Minibinder variants against a BrnT family toxin from Verrucomicrobiota

Target sequence: MEFDWINSPAGLGDLTPREVEETFEDPFSIRLLPELDDSSDARYFILGRAVSGKLLFTVFWTDGKRYRIIQSRVMTEAEAGFYERKNAELNN

Starting binder sequence: SPLSREEMRRRLREVAEAGGLEGSLGVFEFLEYLIEQGQITREEITNYLDLLYGPPDDPRVSAKNRKRHHIMRNALLAVYREMQAAQ

Co-folded model of the target and the binder:
Amino acid sequence: MEFDWINSPAGLGDLTPREVEETFEDPFSIRLLPELDDSSDARYFILGRAVSGKLLFTVFWTDGKRYRIIQSRVMTEAEAGFYERKNAELNN
Amino acid sequence: SPLSREEMRRRLREVAEAGGLEGSLGVFEFLEYLIEQGQITREEITNYLDLLYGPPDDPRVSAKNRKRHHIMRNALLAVYREMQAAQ
Repeated sequence: MEFDWINSPAGLGDLTPREVEETFEDPFSIRLLPELDDSSDARYFILGRAVSGKLLFTVFWTDGKRYRIIQSRVMTEAEAGFYERKNAELNN
Repeated sequence: SPLSREEMRRRLREVAEAGGLEGSLGVFEFLEYLIEQGQITREEITNYLDLLYGPPDDPRVSAKNRKRHHIMRNALLAVYREMQAAQ
């Protein structure tokens, strides 16, 4: 997995690139893949937890080799609720 | 009489399979959850879809993604109206 931070948008605020990368390694991450074809403008959501425990909502692009982060921020309470509910469904 | 959530999900799965929107079922389920929790506005629904498919007013957005945006927005606004009517 290779992140292209040079061509990713600025404005992570207080988040670090490493925290964002950690969420892609979260085994409980939820990847919302709205497009399954080879469209060059395909974007994806990931809901994932960083090592610190921060829950991040991230919008990204990928060609399967490189990853560009379009936006990343702490999840809203509602988004975190969805993350926790979906993971509870898988473990119950 | 509103459609049940199960019927709506079934119809969306059928449309997604026929139109290549299978990945969009996860997005629909996510946004449907936010609507049902009462924690998302009509504007916010559109903002999520803009992030995902691009704003439909942007000429750089593909015709395919404009269609996907339209389909998803209409389905989600139907859920939103149903939730509002139940309150």

All structures and binding outcomes here were computed predictions, and none was measured.

1. Status of Phe30Tyr + Leu51Pro: predicted affinity fell far below the reference (the best design so far, here the starting binder). No reliable pose emerged. Binder Phe30 had nestled among target Leu32, Phe45, Leu47, Phe57, Glu79 and Phe82, while binder Leu51 had met target Phe45 and made a backbone hydrogen bond to target Arg43. A hydroxyl in that largely nonpolar patch, a proline in helix 3, or both could have been responsible.

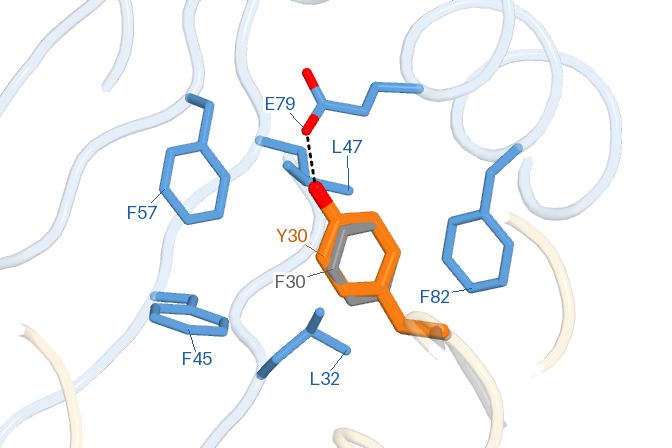
Phe30Tyr near target Leu32, Phe45, Phe57 and Phe82, with the old side chain gray, the new one orange and target residues blue. In every panel, a dashed line is a polar contact in that particular model; some don't hold up in repeat predictions, and the text doesn't count them.

2. In the modelling, Gly19His appeared to boost binding, and it became the reference. Neither residue kept contact with the target, so the effect was probably indirect, perhaps through a steadier helix 1. Elsewhere, binder Gly23 gained a backbone hydrogen bond to target Glu35, while binder Arg68 lost its salt bridge to that residue.

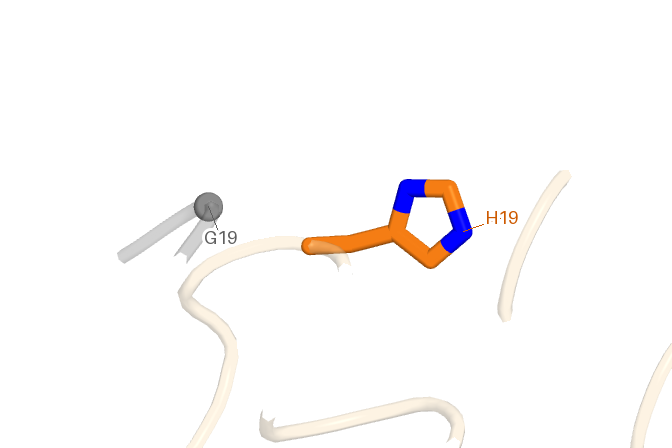
Gly19His, with no target residue close enough to draw.

3. Set against the reference, Glu22Ile + Leu51Phe was predicted to bind far worse. Binder position 22 only grazed the target with either residue. Binder Phe51 still met target Phe45 but lacked the leucine's contact with target Val59 and backbone hydrogen bond to target Arg43. The ring may have fitted poorly, although the isoleucine could also have contributed.

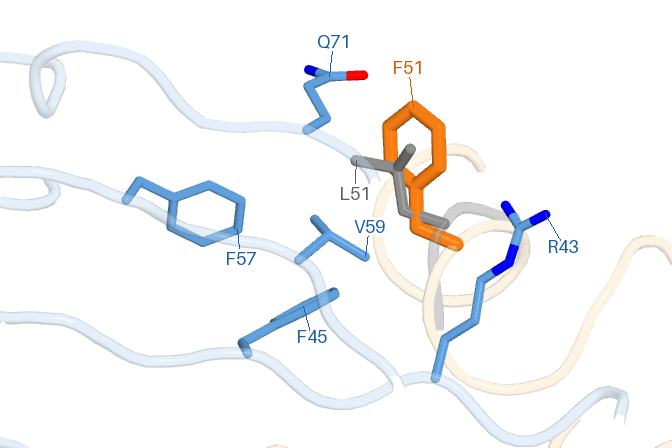
Leu51Phe near target Arg43, Phe45 and Val59.

4. The Glu17Gly variant's predicted affinity sank below the reference. Binder position 17 had no lasting target contact either way, though binder Leu51 lost touch with target Val59. Glycine may have loosened helix 1.

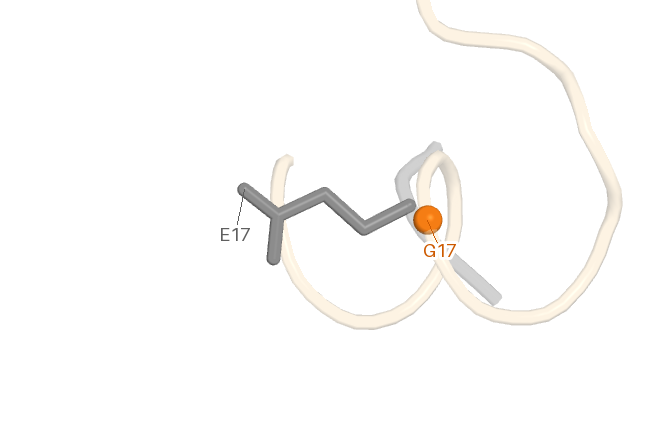
Glu17Gly, with no target residue nearby.

5. Status of Leu52Asp + Ser62Ala: computed affinity dropped sharply, with no dependable pose. Binder Leu52 had rested against target Pro34, Tyr44 and Phe45, whereas binder Ser62 had only brushed target Asp41. A carboxylate on that nonpolar surface was the likelier cause, but neither replacement was tested alone.

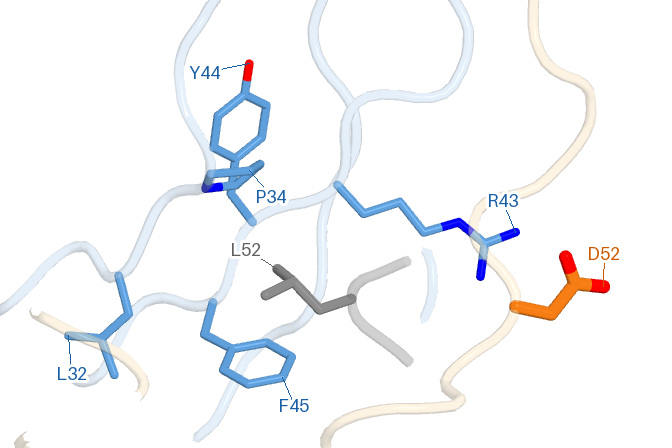
Leu52Asp laid onto the earlier design's pose, near target Pro34, Tyr44 and Phe45.

6. Ser24Tyr + Ser62Arg appeared neutral in the prediction and was not kept. Both binder serines had made only glancing contacts. Tyr24 now lay against target Pro34, and Arg62 formed a salt bridge with target Asp41. Losses elsewhere, including the hydrogen bond from binder Gly23 to target Glu35, may have offset these gains.

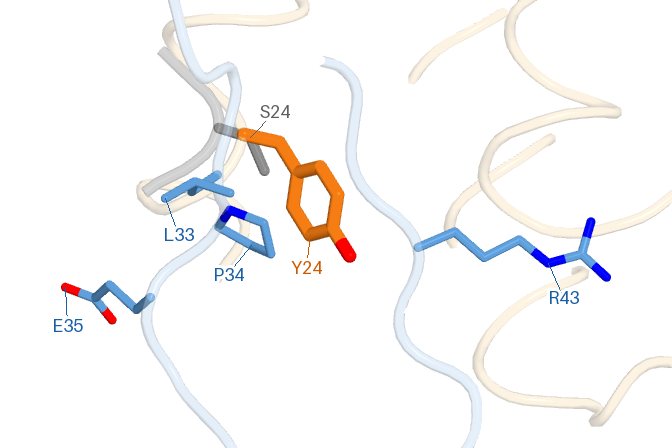
Ser24Tyr near target Leu33, Pro34 and Glu35.

7. The modelled binding of Ser24Ala + Asp50Thr was superior, making it the new reference. Binder Ala24 settled against target Pro34, where a methyl group plausibly suited the nonpolar ring better than a hydroxyl. Binder Thr50 gave up the aspartate's faint contact with target Arg43. Either replacement could have supplied the gain.

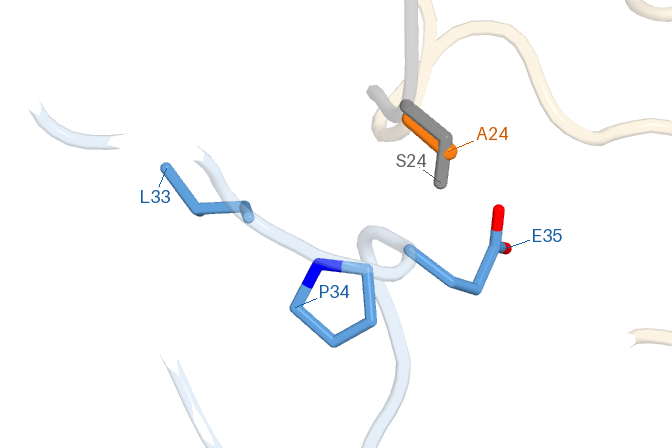
Ser24Ala near target Leu33, Pro34 and Glu35.

8. The Glu14Ala variant's expected affinity stayed level with the reference, which remained in place. Neither side chain engaged the target from this position in binder helix 1, and alanine generally suits a helix.

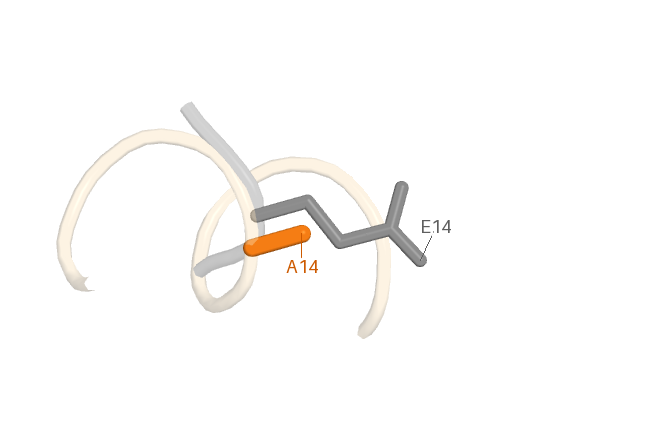
Glu14Ala, with no target residue within drawing range.

9. Status of Glu22Leu + Glu36Asn: predicted affinity improved, and both replacements were carried forward. Binder Glu22 had skimmed target Glu35, whereas Leu22 made a backbone hydrogen bond to it. Removing a negative charge there may have let the loop approach. Binder Asn36 lost the glutamate's marginal contact with target Arg85, and binder Ala24 left target Pro34. The replacements' separate contributions were unresolved.

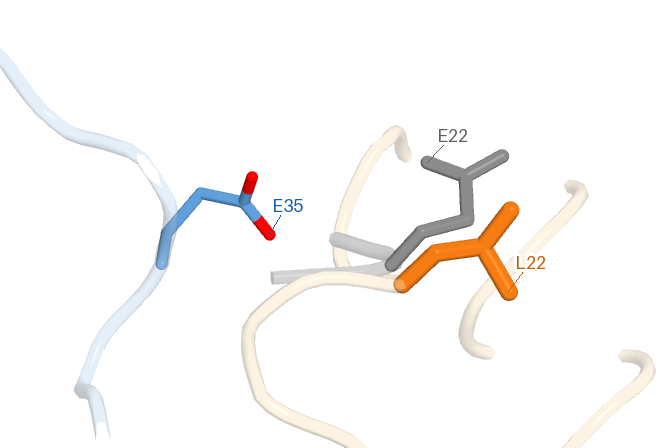
Glu22Leu beside target Glu35.

10. Tyr80His appeared to leave computed binding unchanged and was not adopted. This position in binder helix 4 had no consistent target contact with either ring. Binder Leu52 regained contact with target Pro34, to no evident benefit.

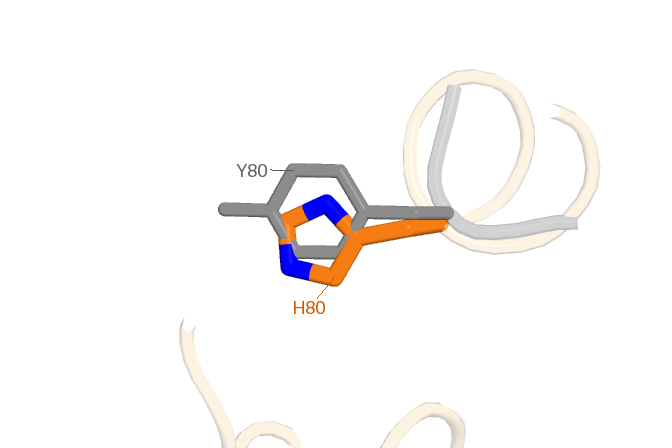
Tyr80His, with no target residue close enough to draw.

11. Compared with the reference, Ser4Thr + Leu31Phe was predicted to be inferior. Neither binder position engaged the target before or after. Binder Leu52 lost target Tyr44, and binder Tyr53 moved its hydrogen bond from the backbone of target Pro34 to that of Glu35. The larger residue in helix 2 may have disturbed the binder's own packing, but the contacts did not settle the cause.

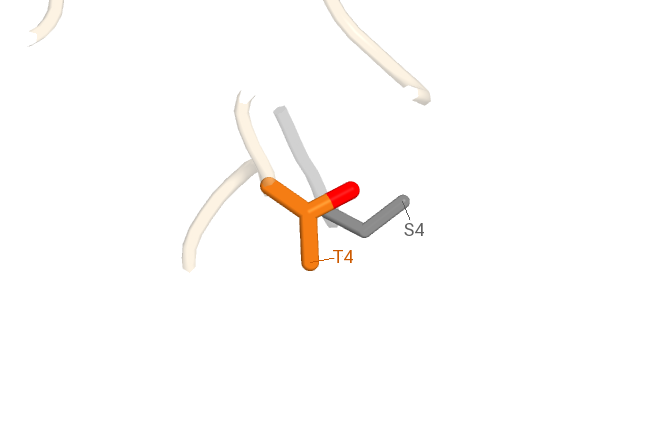
Ser4Thr, with no target residue nearby.

12. The Leu21Arg + Phe30Arg variant's modelled affinity sank far below the reference, and no credible pose was found. Binder Leu21 had lightly touched target Pro34 and Glu35, while binder Phe30 had pressed against target Leu32, Phe57, Glu79 and Phe82. As with tyrosine in variant 1, a polar group at position 30 may have been costly to bury, though each came with a second replacement.

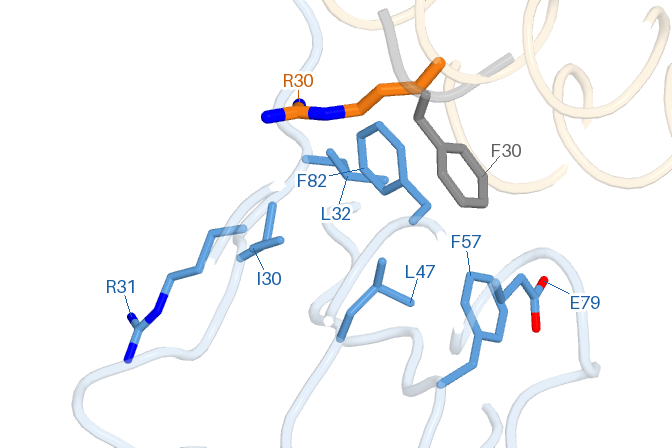
Phe30Arg near target Leu32, Phe57, Glu79 and Phe82.

13. Status of Gly23Lys + Tyr53Gly: predicted affinity was greatly diminished. Binder Lys23 lay against target Glu35 without the glycine's backbone hydrogen bond. Binder Tyr53 had covered target Pro34 and hydrogen-bonded to its backbone, whereas Gly53 merely grazed target Leu36. Both binder loops thus lost holds on the same target loop, which new packing elsewhere apparently could not make up for.

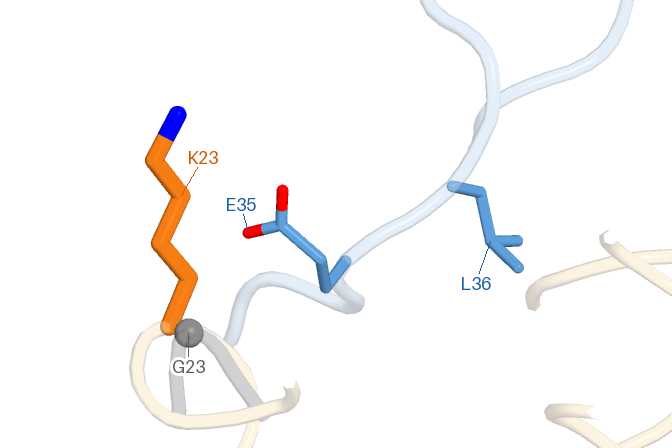
Gly23Lys near target Glu35 and Leu36.

14. In the calculations, Glu29Leu + Tyr48Arg appeared to compromise binding. Binder Leu29 lost the glutamate's salt bridge to target Lys86 and most of its contact with target Phe82. Binder Arg48 kept the tyrosine's packing against target Phe45 and Phe57 and traded a hydrogen bond to target Glu79 for a salt bridge. It also brought positive charge near target Arg73, a possible source of repulsion.

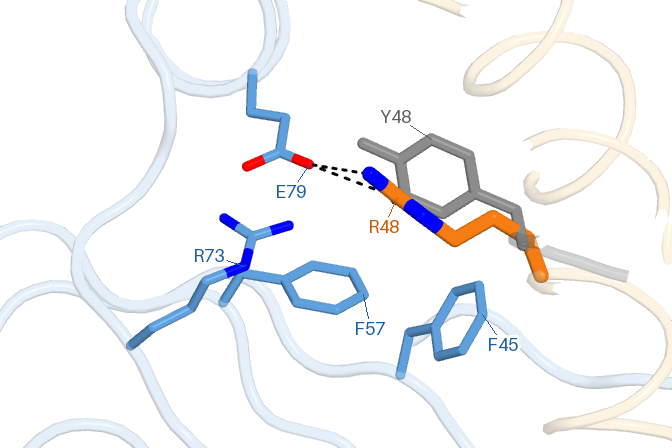
Tyr48Arg near target Phe45, Phe57, Arg73 and Glu79.

15. The predicted binding of Glu44Lys + Thr46Val was indistinguishable from the reference, which stood. Both positions in binder helix 3 lacked lasting target contacts before and after, probably explaining why even a charge reversal was tolerated.

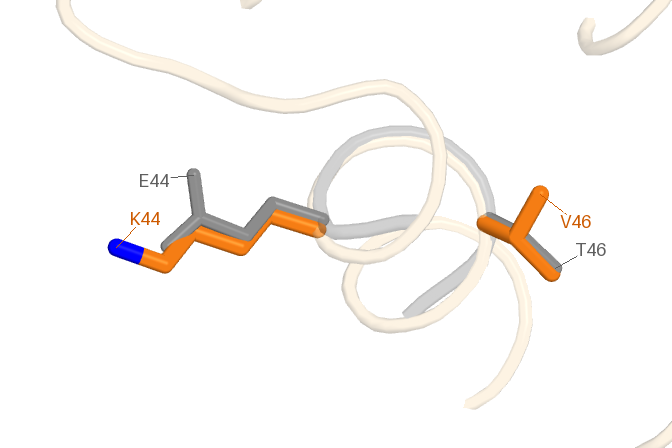
Glu44Lys + Thr46Val, with no target residue within drawing range.

16. The Ala18Lys variant's expected affinity stayed level, so the reference was retained. Neither residue engaged the target from binder helix 1, and the added charge found no partner across the interface.

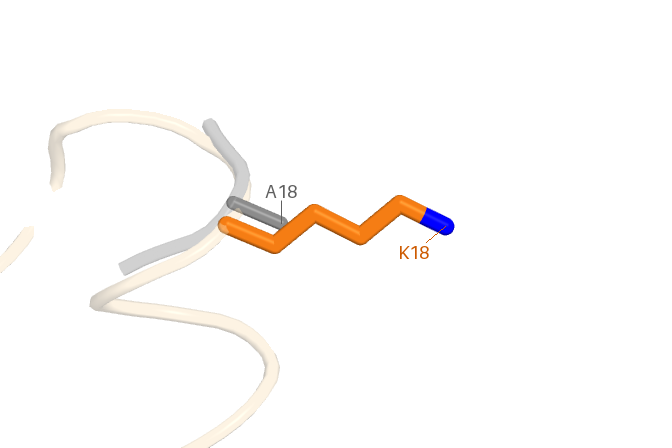
Ala18Lys, with no target residue nearby.

17. Status of Glu29Asp: computed affinity was about unchanged, and the replacement was not kept. The shorter binder side chain lost the salt bridge to target Lys86 and scarcely reached target Phe82, but also escaped the like charge of target Glu89. The bridge therefore seemed dispensable, pointing tentatively to Arg48 as the problem in variant 14.

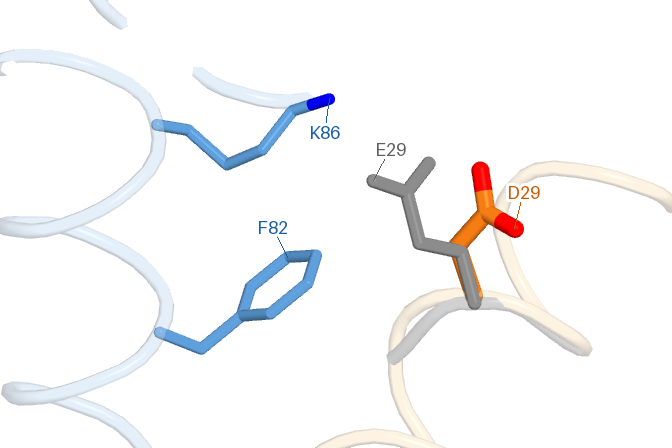
Glu29Asp near target Phe82 and Lys86.

The best design overall was variant 9, carrying Gly19His + Glu22Leu + Ser24Ala + Glu36Asn + Asp50Thr. It had a confidently modelled interface and was predicted to bind far better than the starting binder.

Final binder sequence: SPLSREEMRRRLREVAEAHGLLGALGVFEFLEYLINQGQITREEITNYLTLLYGPPDDPRVSAKNRKRHHIMRNALLAVYREMQAAQ

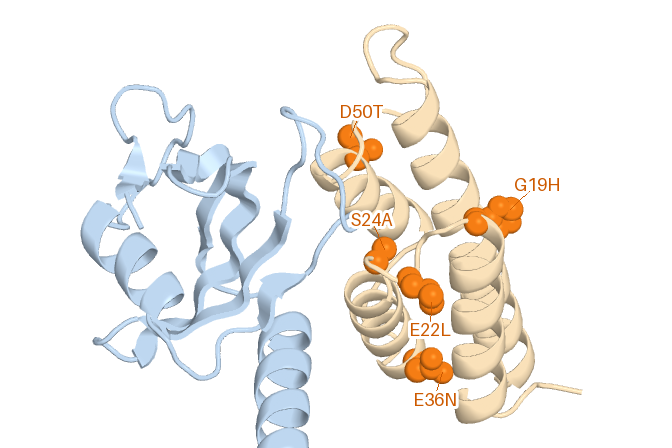
The final complex, with the target pale blue, the binder pale orange and side chains that differ from the start as orange spheres.

The predictions favored keeping a nonpolar and aromatic core on the binder: Phe30 against target Leu32, Phe57 and Phe82, Tyr48 against target Phe45 and Phe57 with a hydrogen bond to Glu79, and Leu51 and Leu52 over target Phe45. Binder Tyr33 covered target Gly81, Phe82 and Arg85, and binder Leu34 and Gln39 met target Ala78, although these three binder positions were never varied.

Along the target's Pro34 and Glu35 loop, the predictions favored binder Tyr53 and backbone hydrogen bonds from binder Leu22 and Gly23, with a small alanine at position 24. Away from the interface, they favored histidine over glycine at binder position 19 and glutamate over glycine at 17. Salt bridges from binder positions 29 and 62 showed no clear benefit.

The changes to avoid, inferred mostly from paired replacements, were polar or charged groups at binder positions 30 and 52, proline or a bulky ring at 51, positive charge at 48, and loss of Gly23 together with Tyr53.